Nanobody variants against a DUF1476 domain-containing protein

A phenylalanine set in a loop between two aspartates was the most distinctive residue of the site examined on the target, a DUF1476 domain-containing protein. The rest of the site was largely helical, a mixture of nonpolar side chains, threonines and charged residues.

Target sequence: MTTFDDRERAHEAKFAHDAELNFKAEARRNRLLGEWAAGLLGKTGDDARAYALTVVTSDFDEPGDEDVFRKLAADLEGKADEETIRAKMVELRATAREQIISEI

Starting nanobody (VHH) sequence: EVQLVESGGGLVQPGRSLTLSCAASGFTGDINVTGWYRQAPGKQRELVAAIEGDFIHYADSVKGRFTISRDNAKNSIYLQMNSLRPEDTALYYCAALLQGSARAYWGQGTQVTVSS

Folding the sequences together gives this model.
Amino acid sequence: MTTFDDRERAHEAKFAHDAELNFKAEARRNRLLGEWAAGLLGKTGDDARAYALTVVTSDFDEPGDEDVFRKLAADLEGKADEETIRAKMVELRATAREQIISEI
Amino acid sequence: EVQLVESGGGLVQPGRSLTLSCAASGFTGDINVTGWYRQAPGKQRELVAAIEGDFIHYADSVKGRFTISRDNAKNSIYLQMNSLRPEDTALYYCAALLQGSARAYWGQGTQVTVSS
Repeated sequence: MTTFDDRERAHEAKFAHDAELNFKAEARRNRLLGEWAAGLLGKTGDDARAYALTVVTSDFDEPGDEDVFRKLAADLEGKADEETIRAKMVELRATAREQIISEI
Repeated sequence: EVQLVESGGGLVQPGRSLTLSCAASGFTGDINVTGWYRQAPGKQRELVAAIEGDFIHYADSVKGRFTISRDNAKNSIYLQMNSLRPEDTALYYCAALLQGSARAYWGQGTQVTVSS
């Protein structure tokens, strides 16, 4: 817990100071969300990748979580509730930031 | 600054073809995701086709008629539109998410009108 909390705090500081890095991590997070949601929709292979791309591009006009959340909530009606979707958005933000950091 | 400039629109008869081009300039990275969108009068903007790496996606309404392609050496994205129909009439935009960028980028649009 403590080591994990220290690592998460370091990530938050780094992304708070680098708008380009933060935007890259958010785009990565949206792709991961789309892949997760595609799985719940029973999509595989190219169909799953196509779905995930629609999630990434849903955020092009208005940065922020609410447009992405609304798309996921509509698409996953009957598959995941709001609490599950928002928890996954938080989880995958951390995962995406870790991936972006490891690629530097 | 990053710029996307569309060209190739025009007035064509149903059943004809057009090729749209989108030239990107002013950036120093690879294009991560790029696509073509369209907006008909009074309608919301919709995704027509997109490229991410080697992966290509088409909207169902254009599948089999439109082909998207990319020339990385020229930083250009193309949309070959075959068998055009009146319902393809719209303002066509290109958009890009550049690797390492802080935002998505949009062009100003090019008009395609399919009419007798």

All structures and effects on binding were predicted, not measured, and may be mistaken. Residues were numbered sequentially along each chain, not by an antibody scheme. Each mutant was made from and compared with the parent, the best design up to that point.

The change p.Ser101Tyr, in the nanobody's third binding loop (CDR3), was expected to leave affinity about the same. It replaced a small polar side chain with a large aromatic one. Neither the starting design nor the mutant could be placed reliably on the target, so no contacts could be assigned, and the change was not kept.

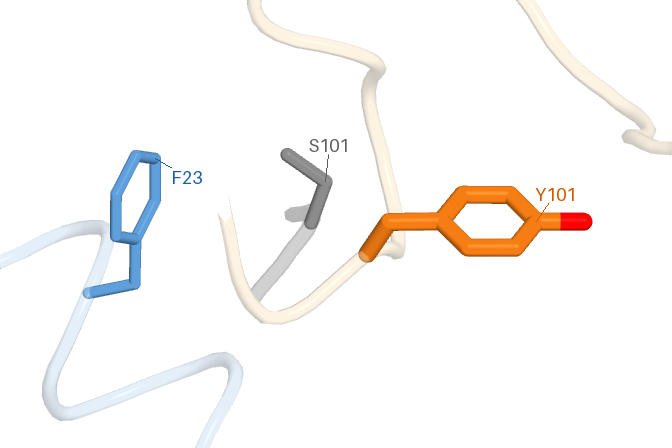
The p.Ser101Tyr change with target Phe23, showing the old side chain in gray, the new one in orange and the target residue in blue. In every panel, a dashed line is a polar contact in that particular model; the description keeps to bonds found in a majority of the models.

Also in CDR3, p.Ala104Asn came out level with the parent in the prediction. Exchanging a methyl group for a longer, amide-bearing side chain left the binding mode unresolved, and alanine stayed.

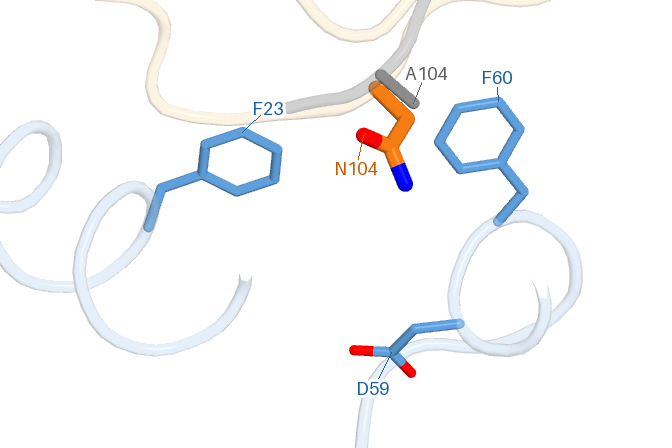
The p.Ala104Asn change with target Phe23, Asp59 and Phe60.

The p.Ser101Val mutant was expected neither to help nor to hurt. A branched nonpolar side chain did no more than tyrosine to settle the nanobody on the target, and the starting design remained the parent.

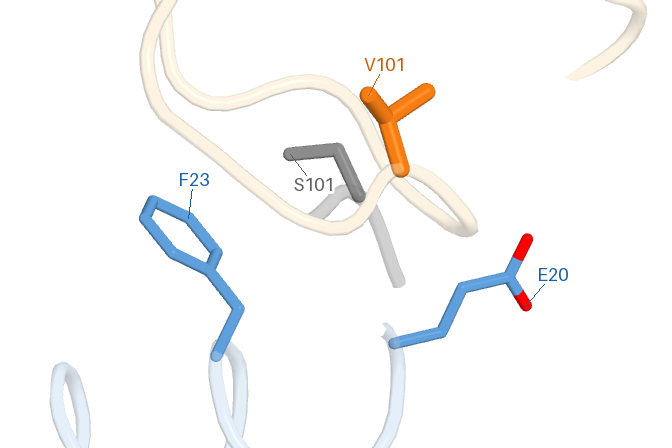
The p.Ser101Val change with target Glu20 and Phe23.

With p.Arg103Ile, affinity was expected to fall. CDR3 lost a long, positively charged side chain and gained a stiffer hydrophobic one. In the absence of a dependable complex for either design, the loss could not be traced to a contact. Arginine was retained.

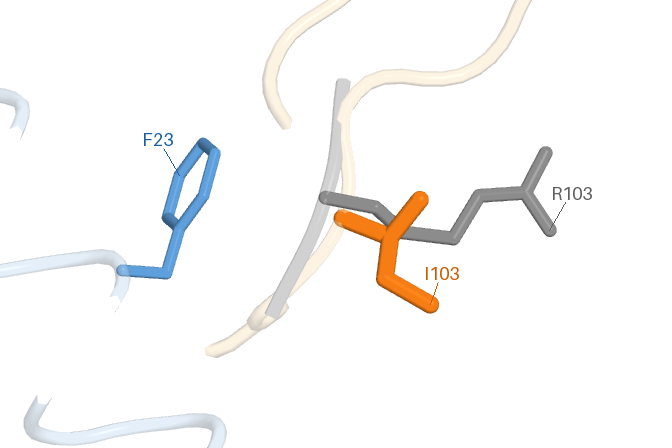
The p.Arg103Ile change with target Phe23.

In CDR2, p.Glu52Arg came out behind in the prediction and was dropped. The charge reversal may have been unsuited to a site containing target Arg31 and Arg49, but this was only an inference, since the nanobody's placement was uncertain before and after.

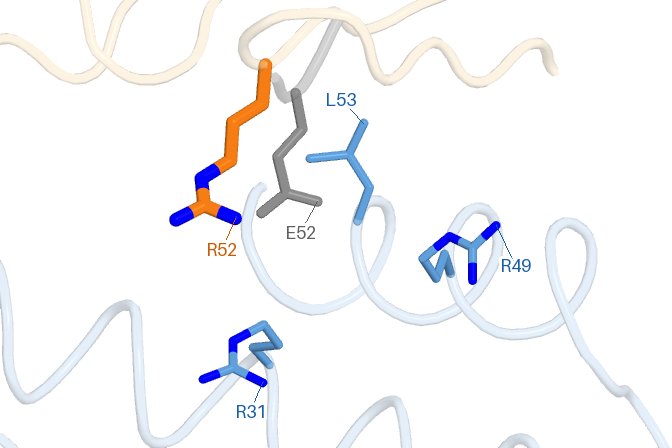
The p.Glu52Arg change with target Arg31, Arg49 and Leu53.

Nearby in CDR2, p.Ala50Leu was expected to enhance affinity. Whereas the parent had no well-defined position on the target, the mutant did, with nanobody Leu50 resting against target Leu53. The longer aliphatic side chain probably gave the nanobody a better hydrophobic foothold on that helix. This mutant became the parent.

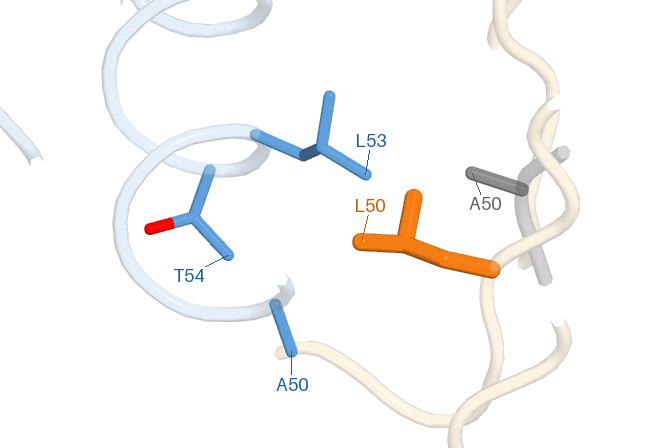
The nanobody's p.Ala50Leu change with target Ala50, Leu53 and Thr54.

On this background, p.Ser101Arg was expected to reduce affinity sharply. Nanobody Ser101 had only grazed target Phe23, yet with a bulky, charged arginine in its place the complex could no longer be modelled with confidence. So faint a contact did not explain so large a loss. The change was discarded.

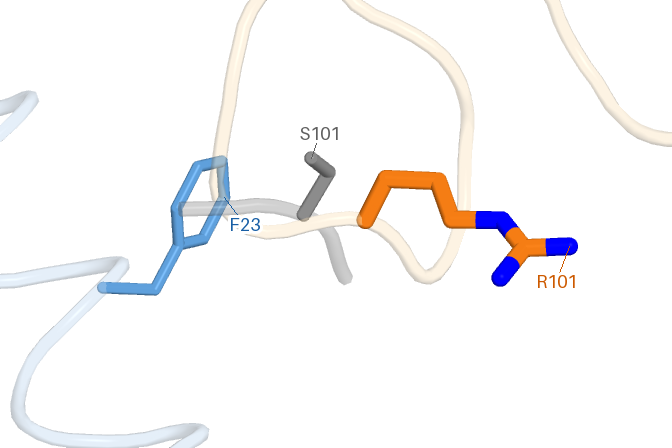
The p.Ser101Arg mutant laid onto the parent's pose, with target Phe23.

The p.Ala104Ser mutant fell far behind in the prediction. Nanobody Ala104 had made no consistent contact with the target, but adding a hydroxyl left the binding mode undefined. An effect on the shape of CDR3 was possible, although the contacts offered no explanation. The parent was unchanged.

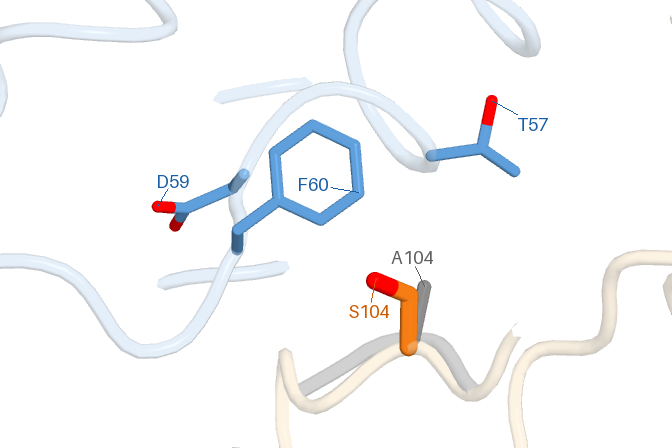
The p.Ala104Ser mutant laid onto the parent's pose, with target Thr57, Asp59 and Phe60.

Near the start of CDR3, p.Leu97Ala made little difference to predicted affinity. Leucine had lain against target Phe23, and alanine kept no lasting contact. Elsewhere, nanobody Ala102 gained packing and a backbone-to-backbone hydrogen bond with target Phe23, while nanobody Ala104 met target Thr57. These gains may have offset the loss. Leucine stayed in the parent.

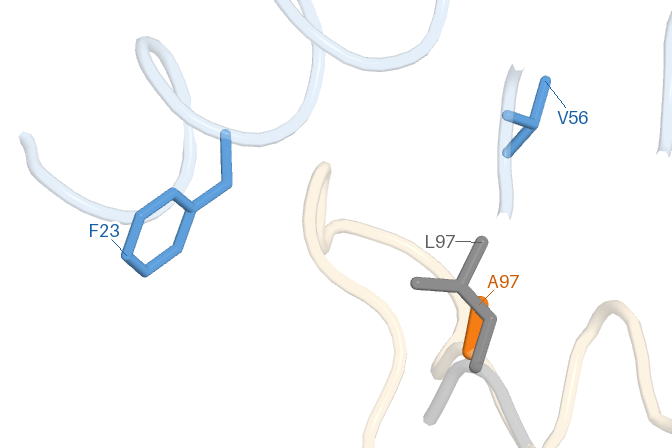
The p.Leu97Ala change with target Phe23 and Val56.

The CDR2 change p.Phe55Val was expected to enhance affinity greatly. Phenylalanine had spread across target Asp46, Arg49, Ala50 and Leu53, and valine kept all of these but Asp46. Nanobody Leu50 now also reached target Thr54 and Thr57, and Val33 in CDR1 met target Thr57, although nanobody Glu52 lost its salt bridge to target Arg49. The smaller side chain probably let neighbouring residues sit more snugly along the helix, outweighing the lost ion pair. The change was carried forward alongside Leu50.

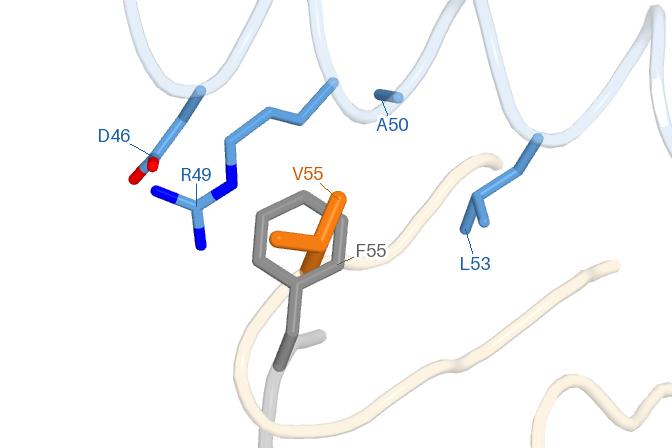
The p.Phe55Val change with target Asp46, Arg49, Ala50 and Leu53.

Against the new parent, p.Ala102Gly in CDR3 was expected to hurt. Alanine had packed against target Ala19 and Glu20, whereas glycine only brushed target Phe23 and Lys24. Nanobody Arg103 gained packing with Phe23, but nanobody Leu97 lost it, and Val33 parted from target Thr57. Removing the methyl group may have both taken away a small anchor and loosened the loop. Alanine was retained.

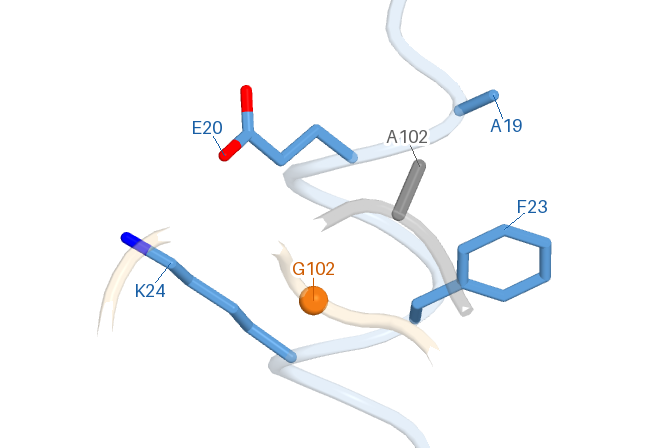
The p.Ala102Gly change with target Ala19, Glu20, Phe23 and Lys24.

The prediction put p.Gly100Asp behind the parent. This CDR3 glycine had made marginal contact with target Glu20, and aspartate made equally marginal contact with target Lys24, without forming a salt bridge. Nanobody Ala102 exchanged target Ala19 for Phe23, while nanobody Val33 and Leu97 lost their packing with target Thr57 and Phe23, respectively. The loop may have depended on a backbone shape that glycine adopts most easily. The change was not kept.

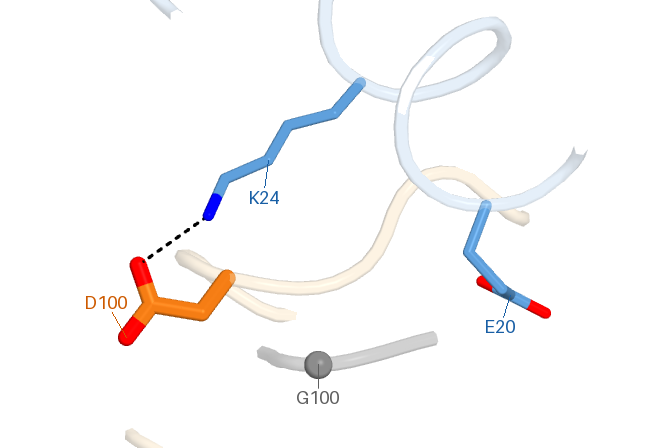
The p.Gly100Asp change with target Glu20 and Lys24.

Repeated on this parent, p.Arg103Ile was expected to reduce affinity substantially. Arginine had skimmed target Phe23, and isoleucine lay just within reach of target Phe23 and Pro63. The clearer differences were elsewhere: the hydrogen bond from framework Tyr37 to target Thr57 disappeared, as did the packing of nanobody Ala102 against target Ala19. A side chain branched close to the backbone may have distorted CDR3 and shifted the interface. Arginine again stayed.

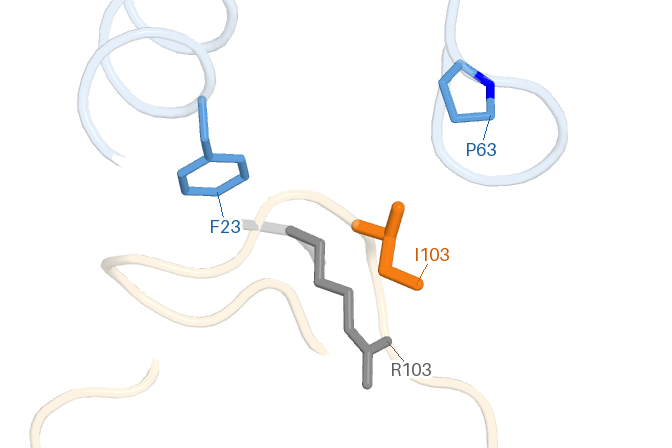
The p.Arg103Ile change with target Phe23 and Pro63.

The p.Ser101Lys mutant came out ahead in the prediction and became the parent. Lysine, like serine, made only glancing contact with target Glu20 and Phe23, so the contacts did not account for the gain. A loose attraction to Glu20 was conceivable, but no salt bridge formed. Arginine at this position had also fared very poorly on an earlier parent, which argued against positive charge as a sufficient explanation.

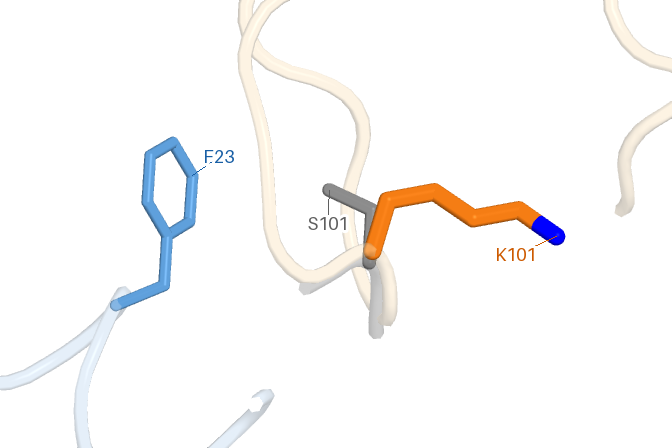
The p.Ser101Lys change with target Phe23.

With Lys101 in place, p.Ala104Ser was expected to hurt. Both alanine and serine sat against target Phe60, and nanobody Ala102 gained packing with target Glu20. A hydroxyl is costly to remove from water and may have suited the aromatic ring less well than a plain methyl group, though this would not explain serine's earlier loss, when Ala104 had no regular partner. Alanine was retained.

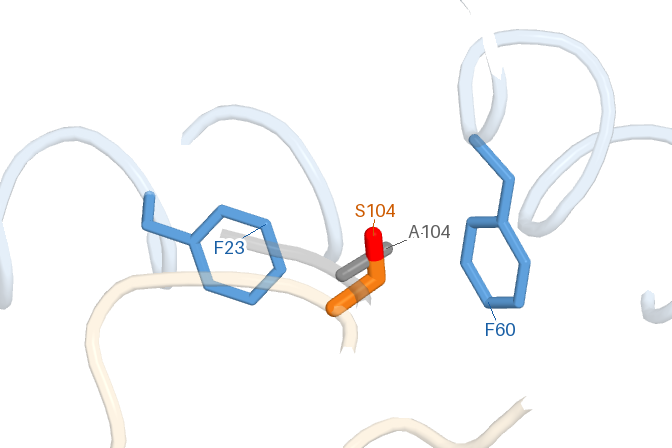
The p.Ala104Ser change with target Phe23 and Phe60.

For p.Gly100Ser, a large drop in affinity was predicted. Serine stayed at the fringe of target Glu20, as glycine had, but packing was lost between nanobody Leu47 and target Thr54, nanobody His57 and target Ala50, and nanobody Ala102 and target Ala19. Since both neutral serine and acidic aspartate had fallen behind, the likelier cause was the loss of glycine's backbone freedom rather than charge. The change was discarded.

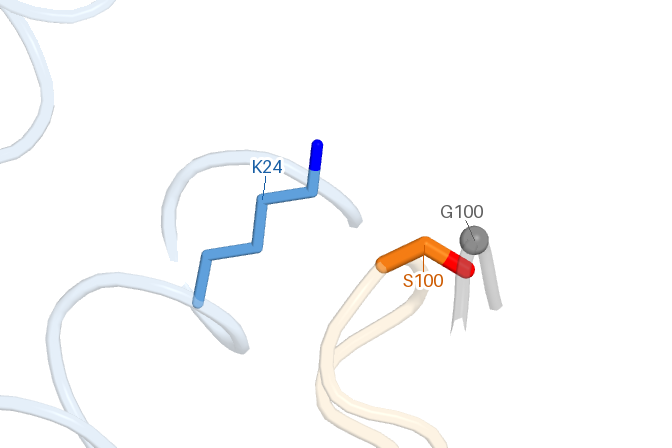
The p.Gly100Ser change with target Lys24, the parent being laid onto the mutant's pose.

The reversion p.Leu50Ala was expected to reduce affinity. Leucine had spanned target Leu53, Thr54 and Thr57, whereas alanine reached only Leu53. Nanobody Val33 moved from target Leu53 and Thr57 to Phe60, and the hydrogen bond from nanobody Tyr37 switched to the backbone of target Thr57. This supported the inference that leucine's bulk helped seat the nanobody along the helix, and Leu50 was kept.

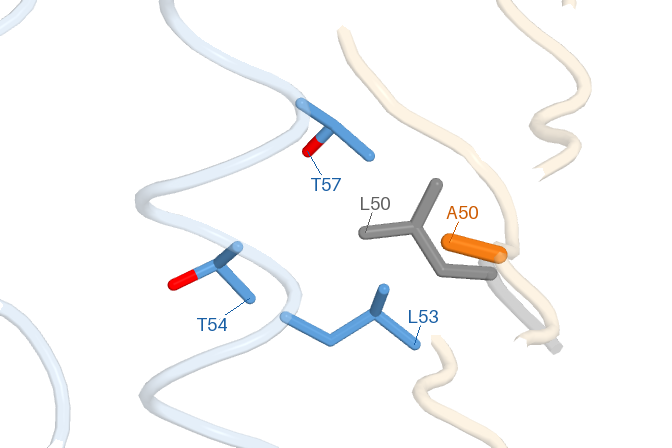
The p.Leu50Ala change with target Leu53, Thr54 and Thr57.

Made again on the current parent, p.Leu97Ala was expected to help. Alanine kept the packing that leucine had made with target Phe23 and Phe60. Around Phe60, nanobody Val33 came into contact, while nanobody Tyr37 and Ala95 ceased to pack against it. The shorter side chain may have let the ring settle differently. The same change had been neutral before Val55 and Lys101 were present, when alanine did not hold Phe23, so its value apparently depended on the surrounding interface. The change was adopted.

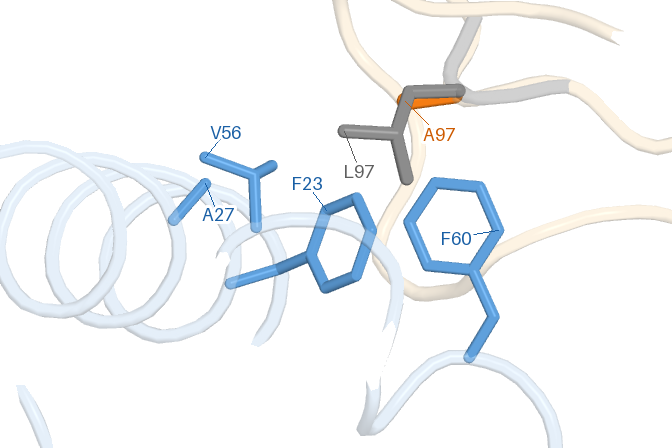
The p.Leu97Ala change with target Phe23, Ala27, Val56 and Phe60.

The best design overall combined p.Ala50Leu, p.Phe55Val, p.Leu97Ala and p.Ser101Lys. It came out far ahead of the starting nanobody in the prediction, and its interface was modelled with confidence.

Final nanobody sequence: EVQLVESGGGLVQPGRSLTLSCAASGFTGDINVTGWYRQAPGKQRELVALIEGDVIHYADSVKGRFTISRDNAKNSIYLQMNSLRPEDTALYYCAAALQGKARAYWGQGTQVTVSS

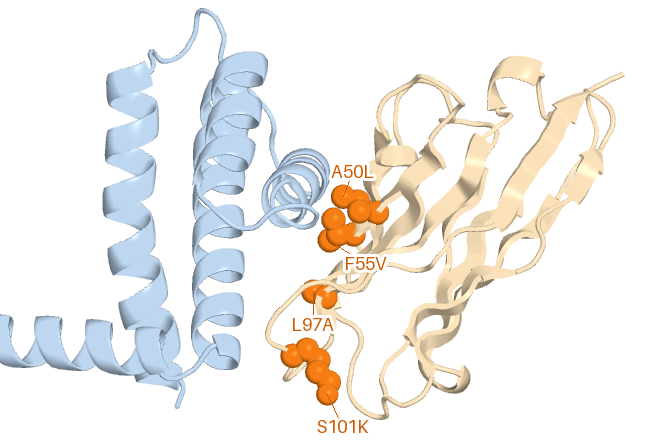
The whole final complex, with the target in pale blue, the nanobody in pale orange and the side chains that differ from the start as orange spheres.

Taken together, the predictions favored a closely fitting, mostly nonpolar surface against the target helix running through Arg49, Ala50, Leu53, Thr54 and Thr57. Nanobody Val33, Leu47, Leu50, Val55 and His57 supplied it. The preferred size depended on position, with leucine ahead of the smaller alanine at nanobody position 50 and valine far ahead of the larger phenylalanine at 55. Polar contacts accompanied this packing: nanobody Tyr37 hydrogen-bonded to target Thr57, and nanobody Arg45 and Glu52 formed salt bridges with target Asp61 and Arg31, respectively. Of these polar positions only 52 was varied, and there the acidic residue was preferred to arginine.

Around target Phe23 and Phe60, the predictions favored small nonpolar side chains in CDR3. Nanobody Ala97 met both rings, Ala104 joined framework Trp106 against Phe60, and Ala102 rested on target Ala19. Nanobody positions with little direct contact also mattered, with glycine preferred at 100, lysine at 101 and arginine at 103. The choices to avoid in this loop, as modelled, were serine or aspartate at 100, arginine at 101, glycine at 102, isoleucine at 103 and serine at 104.